User: Which surface does the binder cover on this DUF3237 domain-containing protein from Pleosporales?

Target: MRFFRQLPLLAVWGLCTTAQDAPVPPTMTLLYSMACDLGERFTIGNVPNGKARYVIPIIGGTFKGPRVSGKILNVGADWLLVDAQGKARPDTRYNLQTDDGAIIYVRTEGPTLKDGRILLSGKFETDTNGTYGWMNDVVAANP

Starting binder: MKAVDLWEAEDGRLYARAPAGARRFILPLVDEPDDDGRVEAEVFVLEFPGDSDLARLPSAEEMRELAR

Modelled complex:
């Protein structure tokens, strides 16, 4: 036990140096900011894969971005799972209507991070011949 | 859907490894709901750099700077 004068300081410096050699940050591009109106949640209760499932209605709001802006339609929800460890896992579907009237379907799911960020897999779907057809390709798996 | 591997390094930052065949993900930064249940969020596309499947995630602060 007397050998535990320990120098976490050197270990801390070494760790900081190692972290400074970390991988390059990913490219981040803002699609849109949104202000989302939520309805009163429904509680399903305990489910086979978790402590709870909630349904959180998405009843409206707005979104605005560099290439697309409009309203959030009152058709959607987050089917939120609280897993066996008590960790929240969003599972959402909602619809956007652009200022010029196009409809965009949005589906997302993924884990909740510690700092309130949510890393989601998902997709957008909209008319391939419409103004916003590029949104079909925003989130893609490599072939 | 394929999952991204996530871990927190000793410096407190989050790192991610893309699964094979996946390069782009949605990364929302979601604020806490207000008293009326309204939620604000910034929705980003995250794309891993070059040919690398390994990346450091930006902090919430860095993401807010990008949204301005």
């Amino acid at each position: 036990m007397r050998f535990f004068r320990q120098l976490p300081l050197l270990a801390v410096w070494g760790l900081c140096t190692t972290a400074q050699d970390a991988p390059v940050p990913p490219t981040m591009t803002l699609l849109y900011s949104m202000a989302c109106d939520l309805g009163e949640r429904f509680t399903i209760g305990n489910v086979p894969n978790g402590k709870a499932r909630y349904v959180i209605p998405i009843i409206g709001g707005t979104f605005k971005g560099p290439r697309v802006s409009g309203k959030i339609l009152n058709v959607g929800a987050d089917w939120l799972l609280v897993d066996a460890q008590g960790k929240a896992r969003p599972d959402t579907r909602y619809n956007l209507q652009t200022d010029d009237g196009a409809i965009i379907y949005v589906r997302t799911e993924g884990p909740t991070l510690k700092d309130g960020r949510i890393l989601l897999s998902g997709k957008f779907e909209t008319d391939t011949n419409g103004t916003y057809g590029w949104m079909n390709d925003v989130v893609a798996a490599n072939p | 859907m394929k999952a991204v591997d996530l871990w927190e390094a000793e410096d407190g930052r989050l790192y991610a490894r893309a699964p094979a065949g996946a390069r782009r993900f949605i990364l929302p930064l979601v604020d806490e709901p207000d008293d009326d249940g309204r939620v604000e969020a910034e929705v980003f596309v995250l794309e891993f750099p070059g040919d690398s499947d390994l990346a450091r995630l930006p902090s919430a602060e860095e993401m807010r700077e990008l949204a301005r």

Reply: The 68-residue minibinder pairs its fourth strand with the target strand running from T27 to L38, and its third with the target strand around L120. It also covers the target loop from P23 to P26. All complexes here are modeled, so each binding outcome is a prediction, not a measurement.

User: With that binder as the baseline, what does the trial V45E/L54A do?

Reply: The predicted effect is negative. On the fourth strand, E45 keeps its backbone hydrogen bond to target T29 but trades valine's contact with target L31 and V138 for a salt bridge to target R67. A54 hardly reaches target P23, which leucine covered. Lost nonpolar contact may outweigh the new charge pair.

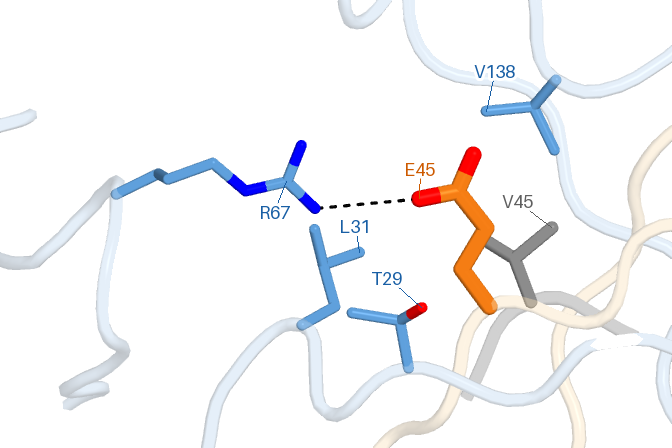
V45E near target T29, L31, R67 and V138, with the old side chain gray, the new one orange and target residues blue. Only one of the repeated predictions is pictured each time, with dashes for its possible hydrogen bonds; the description keeps to bonds found in a majority of the models.

User: What about L6F/L57V?

Reply: It underperforms in silico. F6, on the first strand, settles against target L119, which leucine only grazed, while loop position 57 stays peripheral. Binder F44 loses target T29, but the cause of the decline is unclear.

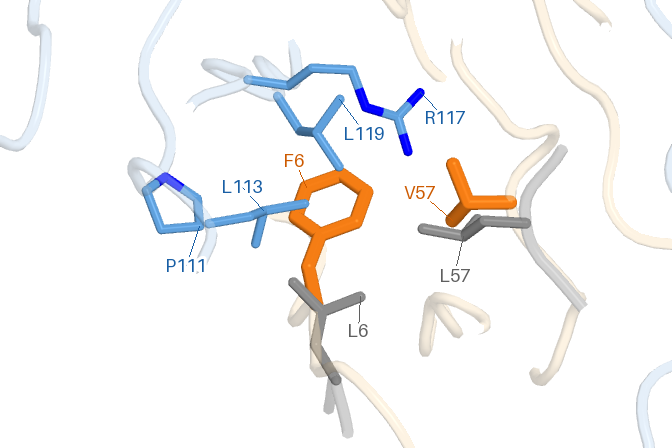
L6F/L57V with target P111, L113, R117 and L119.

User: And D11V/R23V?

Reply: The calculation disfavors it. Both swaps remove loop charges: V11 now brushes target P111, L113 and L119, and V23 loses arginine's faint touch on target A140. The pose shifts, making either swap hard to judge.

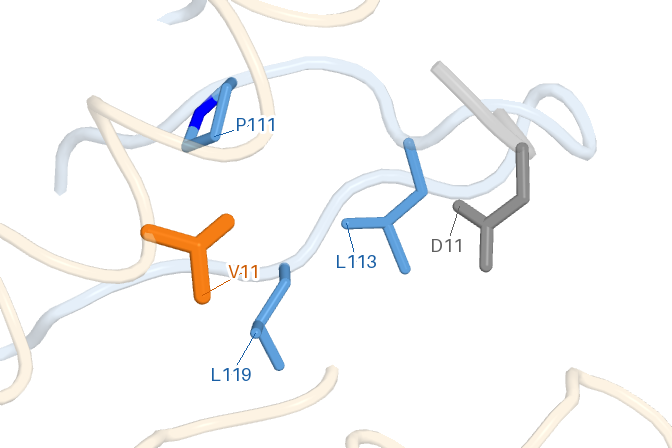
D11V near target P111, L113 and L119, with the old binder laid onto the new pose.

User: How does I26Y/L54P fare?

Reply: It is less likely to bind, by the model. The bulkier Y26, on the third strand, keeps target F124 and reaches T108 and G122, but gives up target V139 and the backbone bond to L120. P54 loosens the contact with target P23. Poorer strand pairing may contribute.

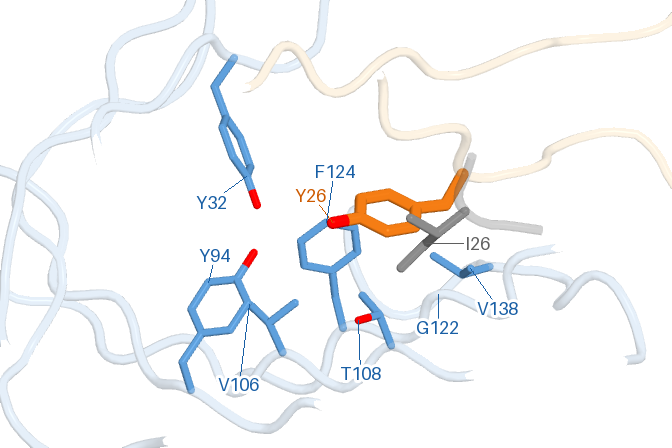
I26Y among target residues including T108, G122 and F124.

User: What happens with R56M/M63W?

Reply: The pair is disfavored by the calculation. Position 56 only skims the target's proline-rich loop with either residue. In the helix, W63 keeps target M28 but loses R117, and binder L66 leaves target M28, so tryptophan may fit poorly here.

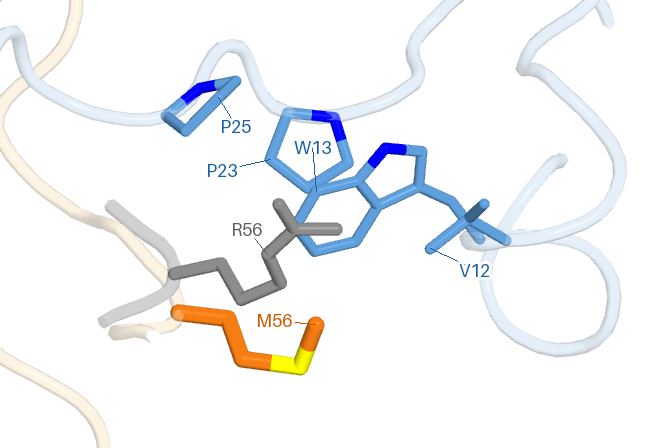
R56M with target V12, W13, P23 and P25.

User: And G21L/A41N?

Reply: Its predicted effect is negative. N41 retains its backbone bond to target M34 and adds side-chain contact, but L21 forfeits glycine's backbone bond to target N142. The loop may need glycine's flexibility.

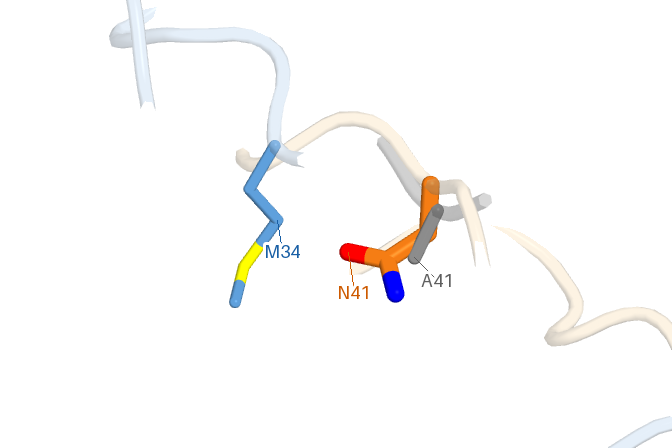
A41N beside target M34.

User: What does L29F/V43F give?

Reply: It underperforms the baseline in silico. F29 lies against target R117, which leucine scarcely met. F43 keeps valine's backbone bonds and extends beyond target Y32 to M34, T108 and F124. These added contacts do not explain the result.

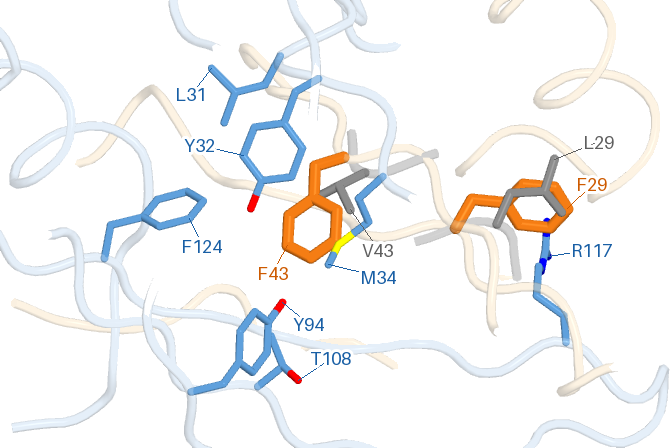
V43F and L29F with target residues including Y32, M34, R117 and F124.

User: How about D11L/V45L?

Reply: The model makes this one less likely to bind. The previously unengaged position 11 reaches target L119, but L45 loses target L31 and V138, and the pose shifts. Valine's branching close to the backbone may suit this strand better.

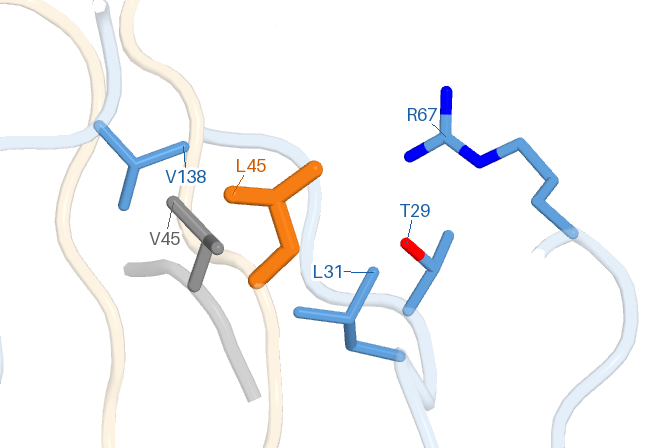
V45L with target T29, L31, R67 and V138.

User: And E8M/V45K?

Reply: The calculation disfavors it. M8 loses glutamate's light touch on target K114. K45 preserves valine's contacts, so lost packing cannot explain every decline involving this position, though a charge beside nonpolar residues could be costly.

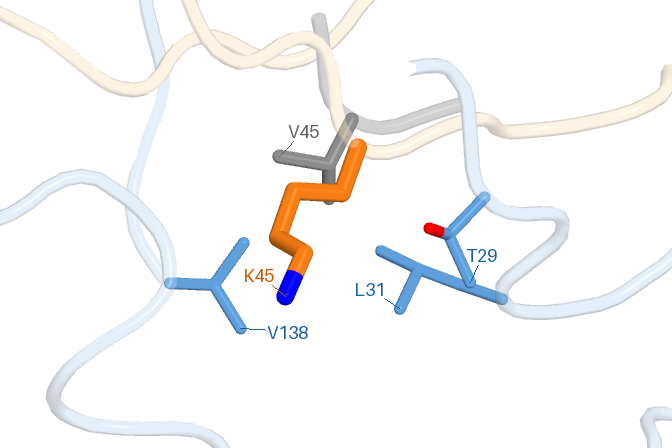
V45K with target T29, L31 and V138.

User: What comes of G21D/L46Q?

Reply: The predicted effect is strongly negative. D21 loses the backbone bond to target N142. Q46 still meets target P26 and M28, but places a polar amide where leucine matched their nonpolar surfaces. Either could be responsible.

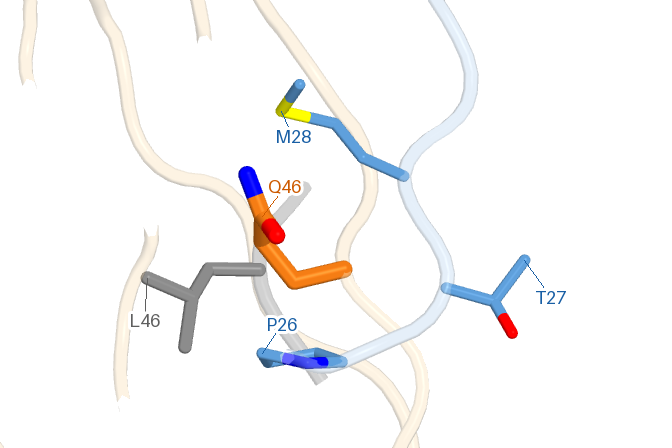
L46Q with target P26, T27 and M28.

User: And L54Q/P58I?

Reply: It underperforms in silico. Q54 lets go of target P23, and I58 loses proline's contact with target P26 and M28 and its backbone bond to R117. Proline's rigid ring may hold this binder loop in place.

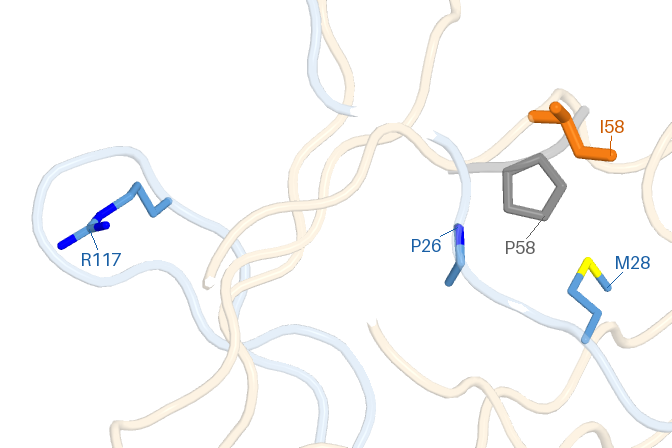
P58I with target P26, M28 and R117.

User: What about M1E/L66M?

Reply: The predicted effect is neutral, so the baseline stays. E1 drops methionine's contact with target S121 and G122, suggesting that contact matters little. M66 takes over from leucine against target M28.

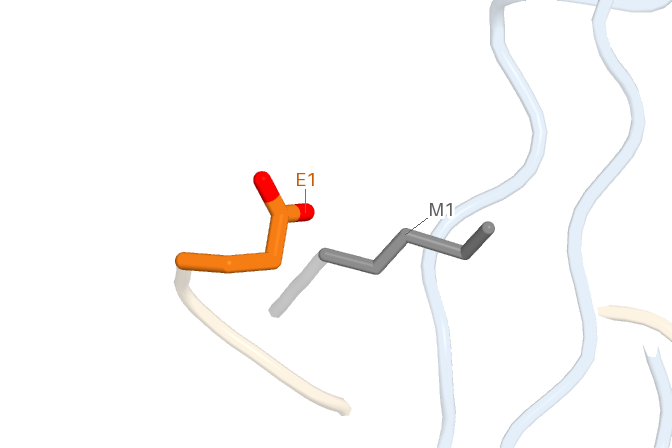
M1E, with the old binder laid onto the new pose and no target residue close enough to draw.

User: How does A3K/P28V do?

Reply: It is strongly favored by the calculation and becomes the baseline. K3 forms a salt bridge with target E109, where alanine had no steady partner. On the third strand, V28 keeps proline's contact with target L120 and adds a backbone bond to it, plausibly because valine has the amide hydrogen proline lacks. Binder L6 also gains target P111, L120 and S121. This trial cannot divide the credit.

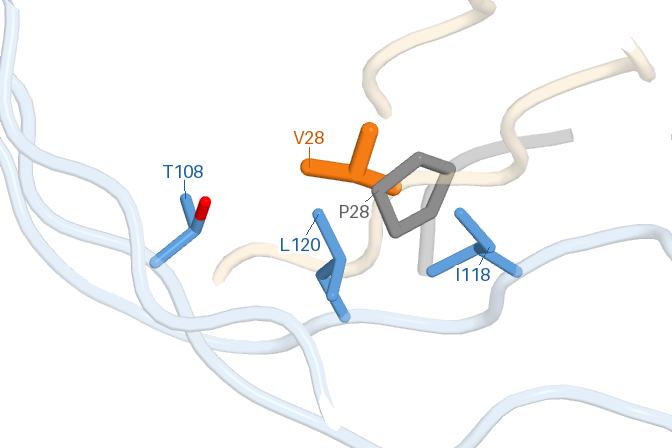
P28V with target T108, I118 and L120.

User: From there, what does E8K/L27N do?

Reply: It is far less likely to bind, by the model. In this baseline, E8 touches target L113 and hydrogen-bonds to the backbone of K114; K8 does neither and may be repelled by that lysine. The smaller, polar N27 keeps target L119 but loses M28, and binder L6 sheds its recent gains.

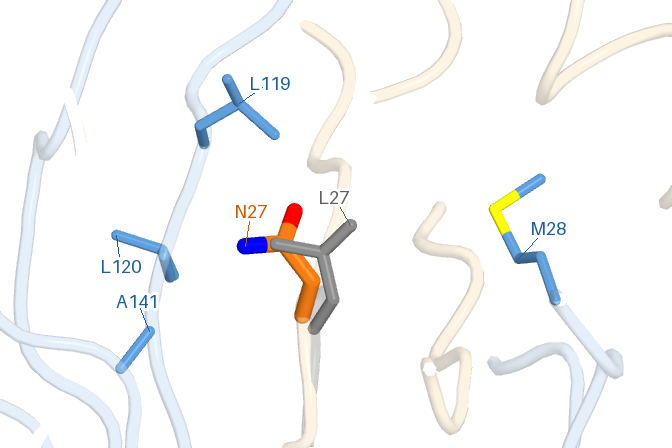
L27N with target M28, L119, L120 and A141.

User: And R13H/V28F?

Reply: It outperforms the baseline in silico, and both swaps carry forward. Position 13 has no steady target contact before or after. F28 keeps the backbone bond and spreads from target L120 to M34, T108 and G122. Filling that largely nonpolar patch is the likelier explanation, although the swap is not isolated.

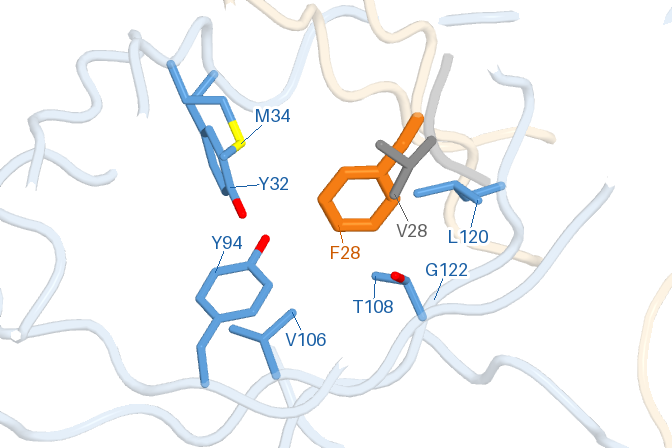
V28F among target residues including M34, T108, L120 and G122.

User: What about A9S/R56E?

Reply: The calculation shows no real change, and the baseline stands. S9 gains a backbone hydrogen bond with target K114, which alanine only grazed, while E56 loses the contact arginine now makes with target P23. These may be minor or may offset each other.

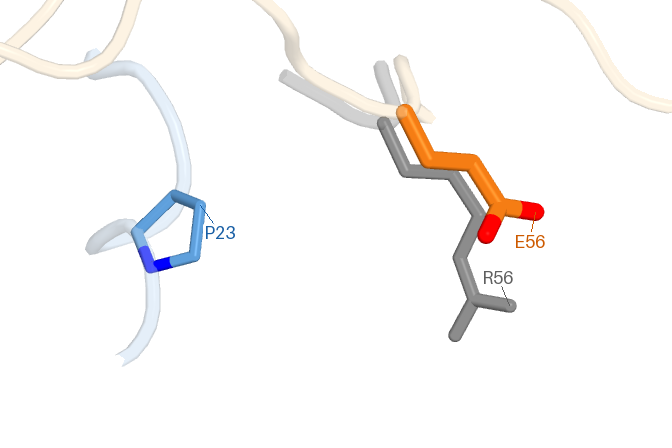
R56E beside target P23.

User: How does V45Y/A55G turn out?

Reply: The calculation strongly disfavors it. Y45 retains target T29 and L31, though its ring may be too bulky here. G55 lacks the methyl group that rested on target P26 and may loosen the fifth strand. Binder L6 and E8 also lose contacts.

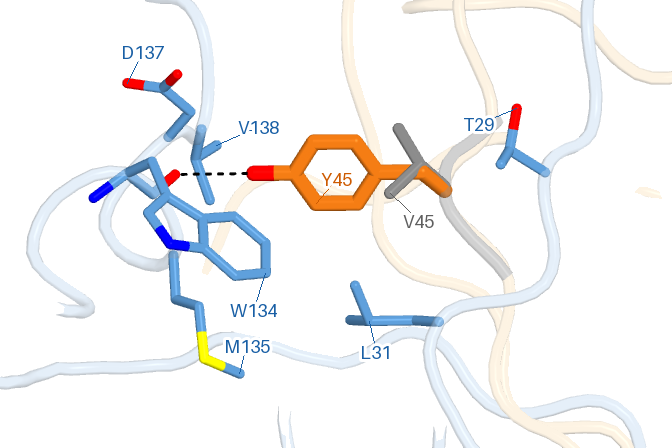
V45Y with target residues including T29, L31 and V138.

User: And K3A/R56E?

Reply: It performs about the same in silico, so the baseline is kept. A3 gives up the salt bridge to target E109, but also removes a like charge near target R89. E56 touches target P23 as arginine did. Since R56E also appears in another neutral pair, K3 seems dispensable, pointing to position 28 as the likelier source of the earlier large gain.

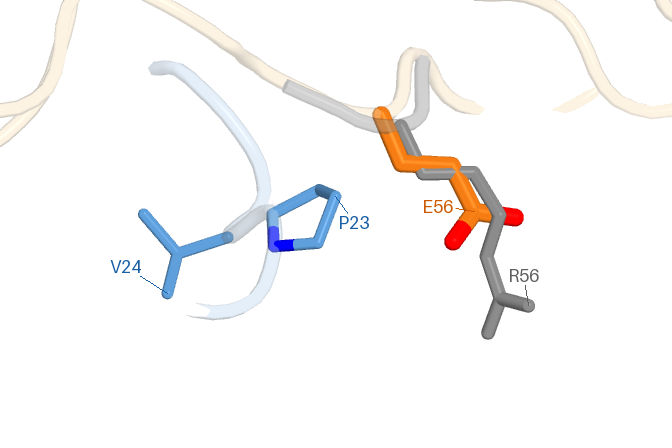
R56E with target P23 and V24.

User: Which design is best overall?

Reply: The one carrying A3K/R13H/P28F. By the model it is far more likely to bind than the start, and its interface is predicted with confidence.

Final binder: MKKVDLWEAEDGHLYARAPAGARRFILFLVDEPDDDGRVEAEVFVLEFPGDSDLARLPSAEEMRELAR

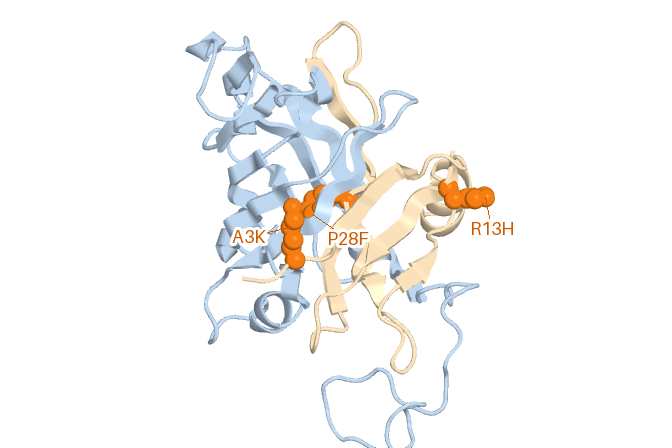
The whole final complex, target pale blue and binder pale orange, with side chains that differ from the start as orange spheres.

User: So what does this target want from a binder?

Reply: The predictions favor backbone pairing along both target strands, through binder positions 26, 28 and 30 and the odd positions from 37 to 47. At 28 they favor a nonpolar residue able to donate a backbone hydrogen bond, with phenylalanine covering target M34, T108 and L120 in the best design.

Around that core, they favor keeping the binder's nonpolar side chains: L27, L46 and P58 against target M28, V43 and V45 against target L31, and L54 and A55 on the target's proline-rich loop. Binder E8 suits the target loop at K114, while positions 1, 3 and 56 look tolerant.

Avoid proline at 28, charged or larger residues at 45, polar ones at 27 and 46, and replacing G21. Because the swaps come in pairs, these position-level preferences remain inferences.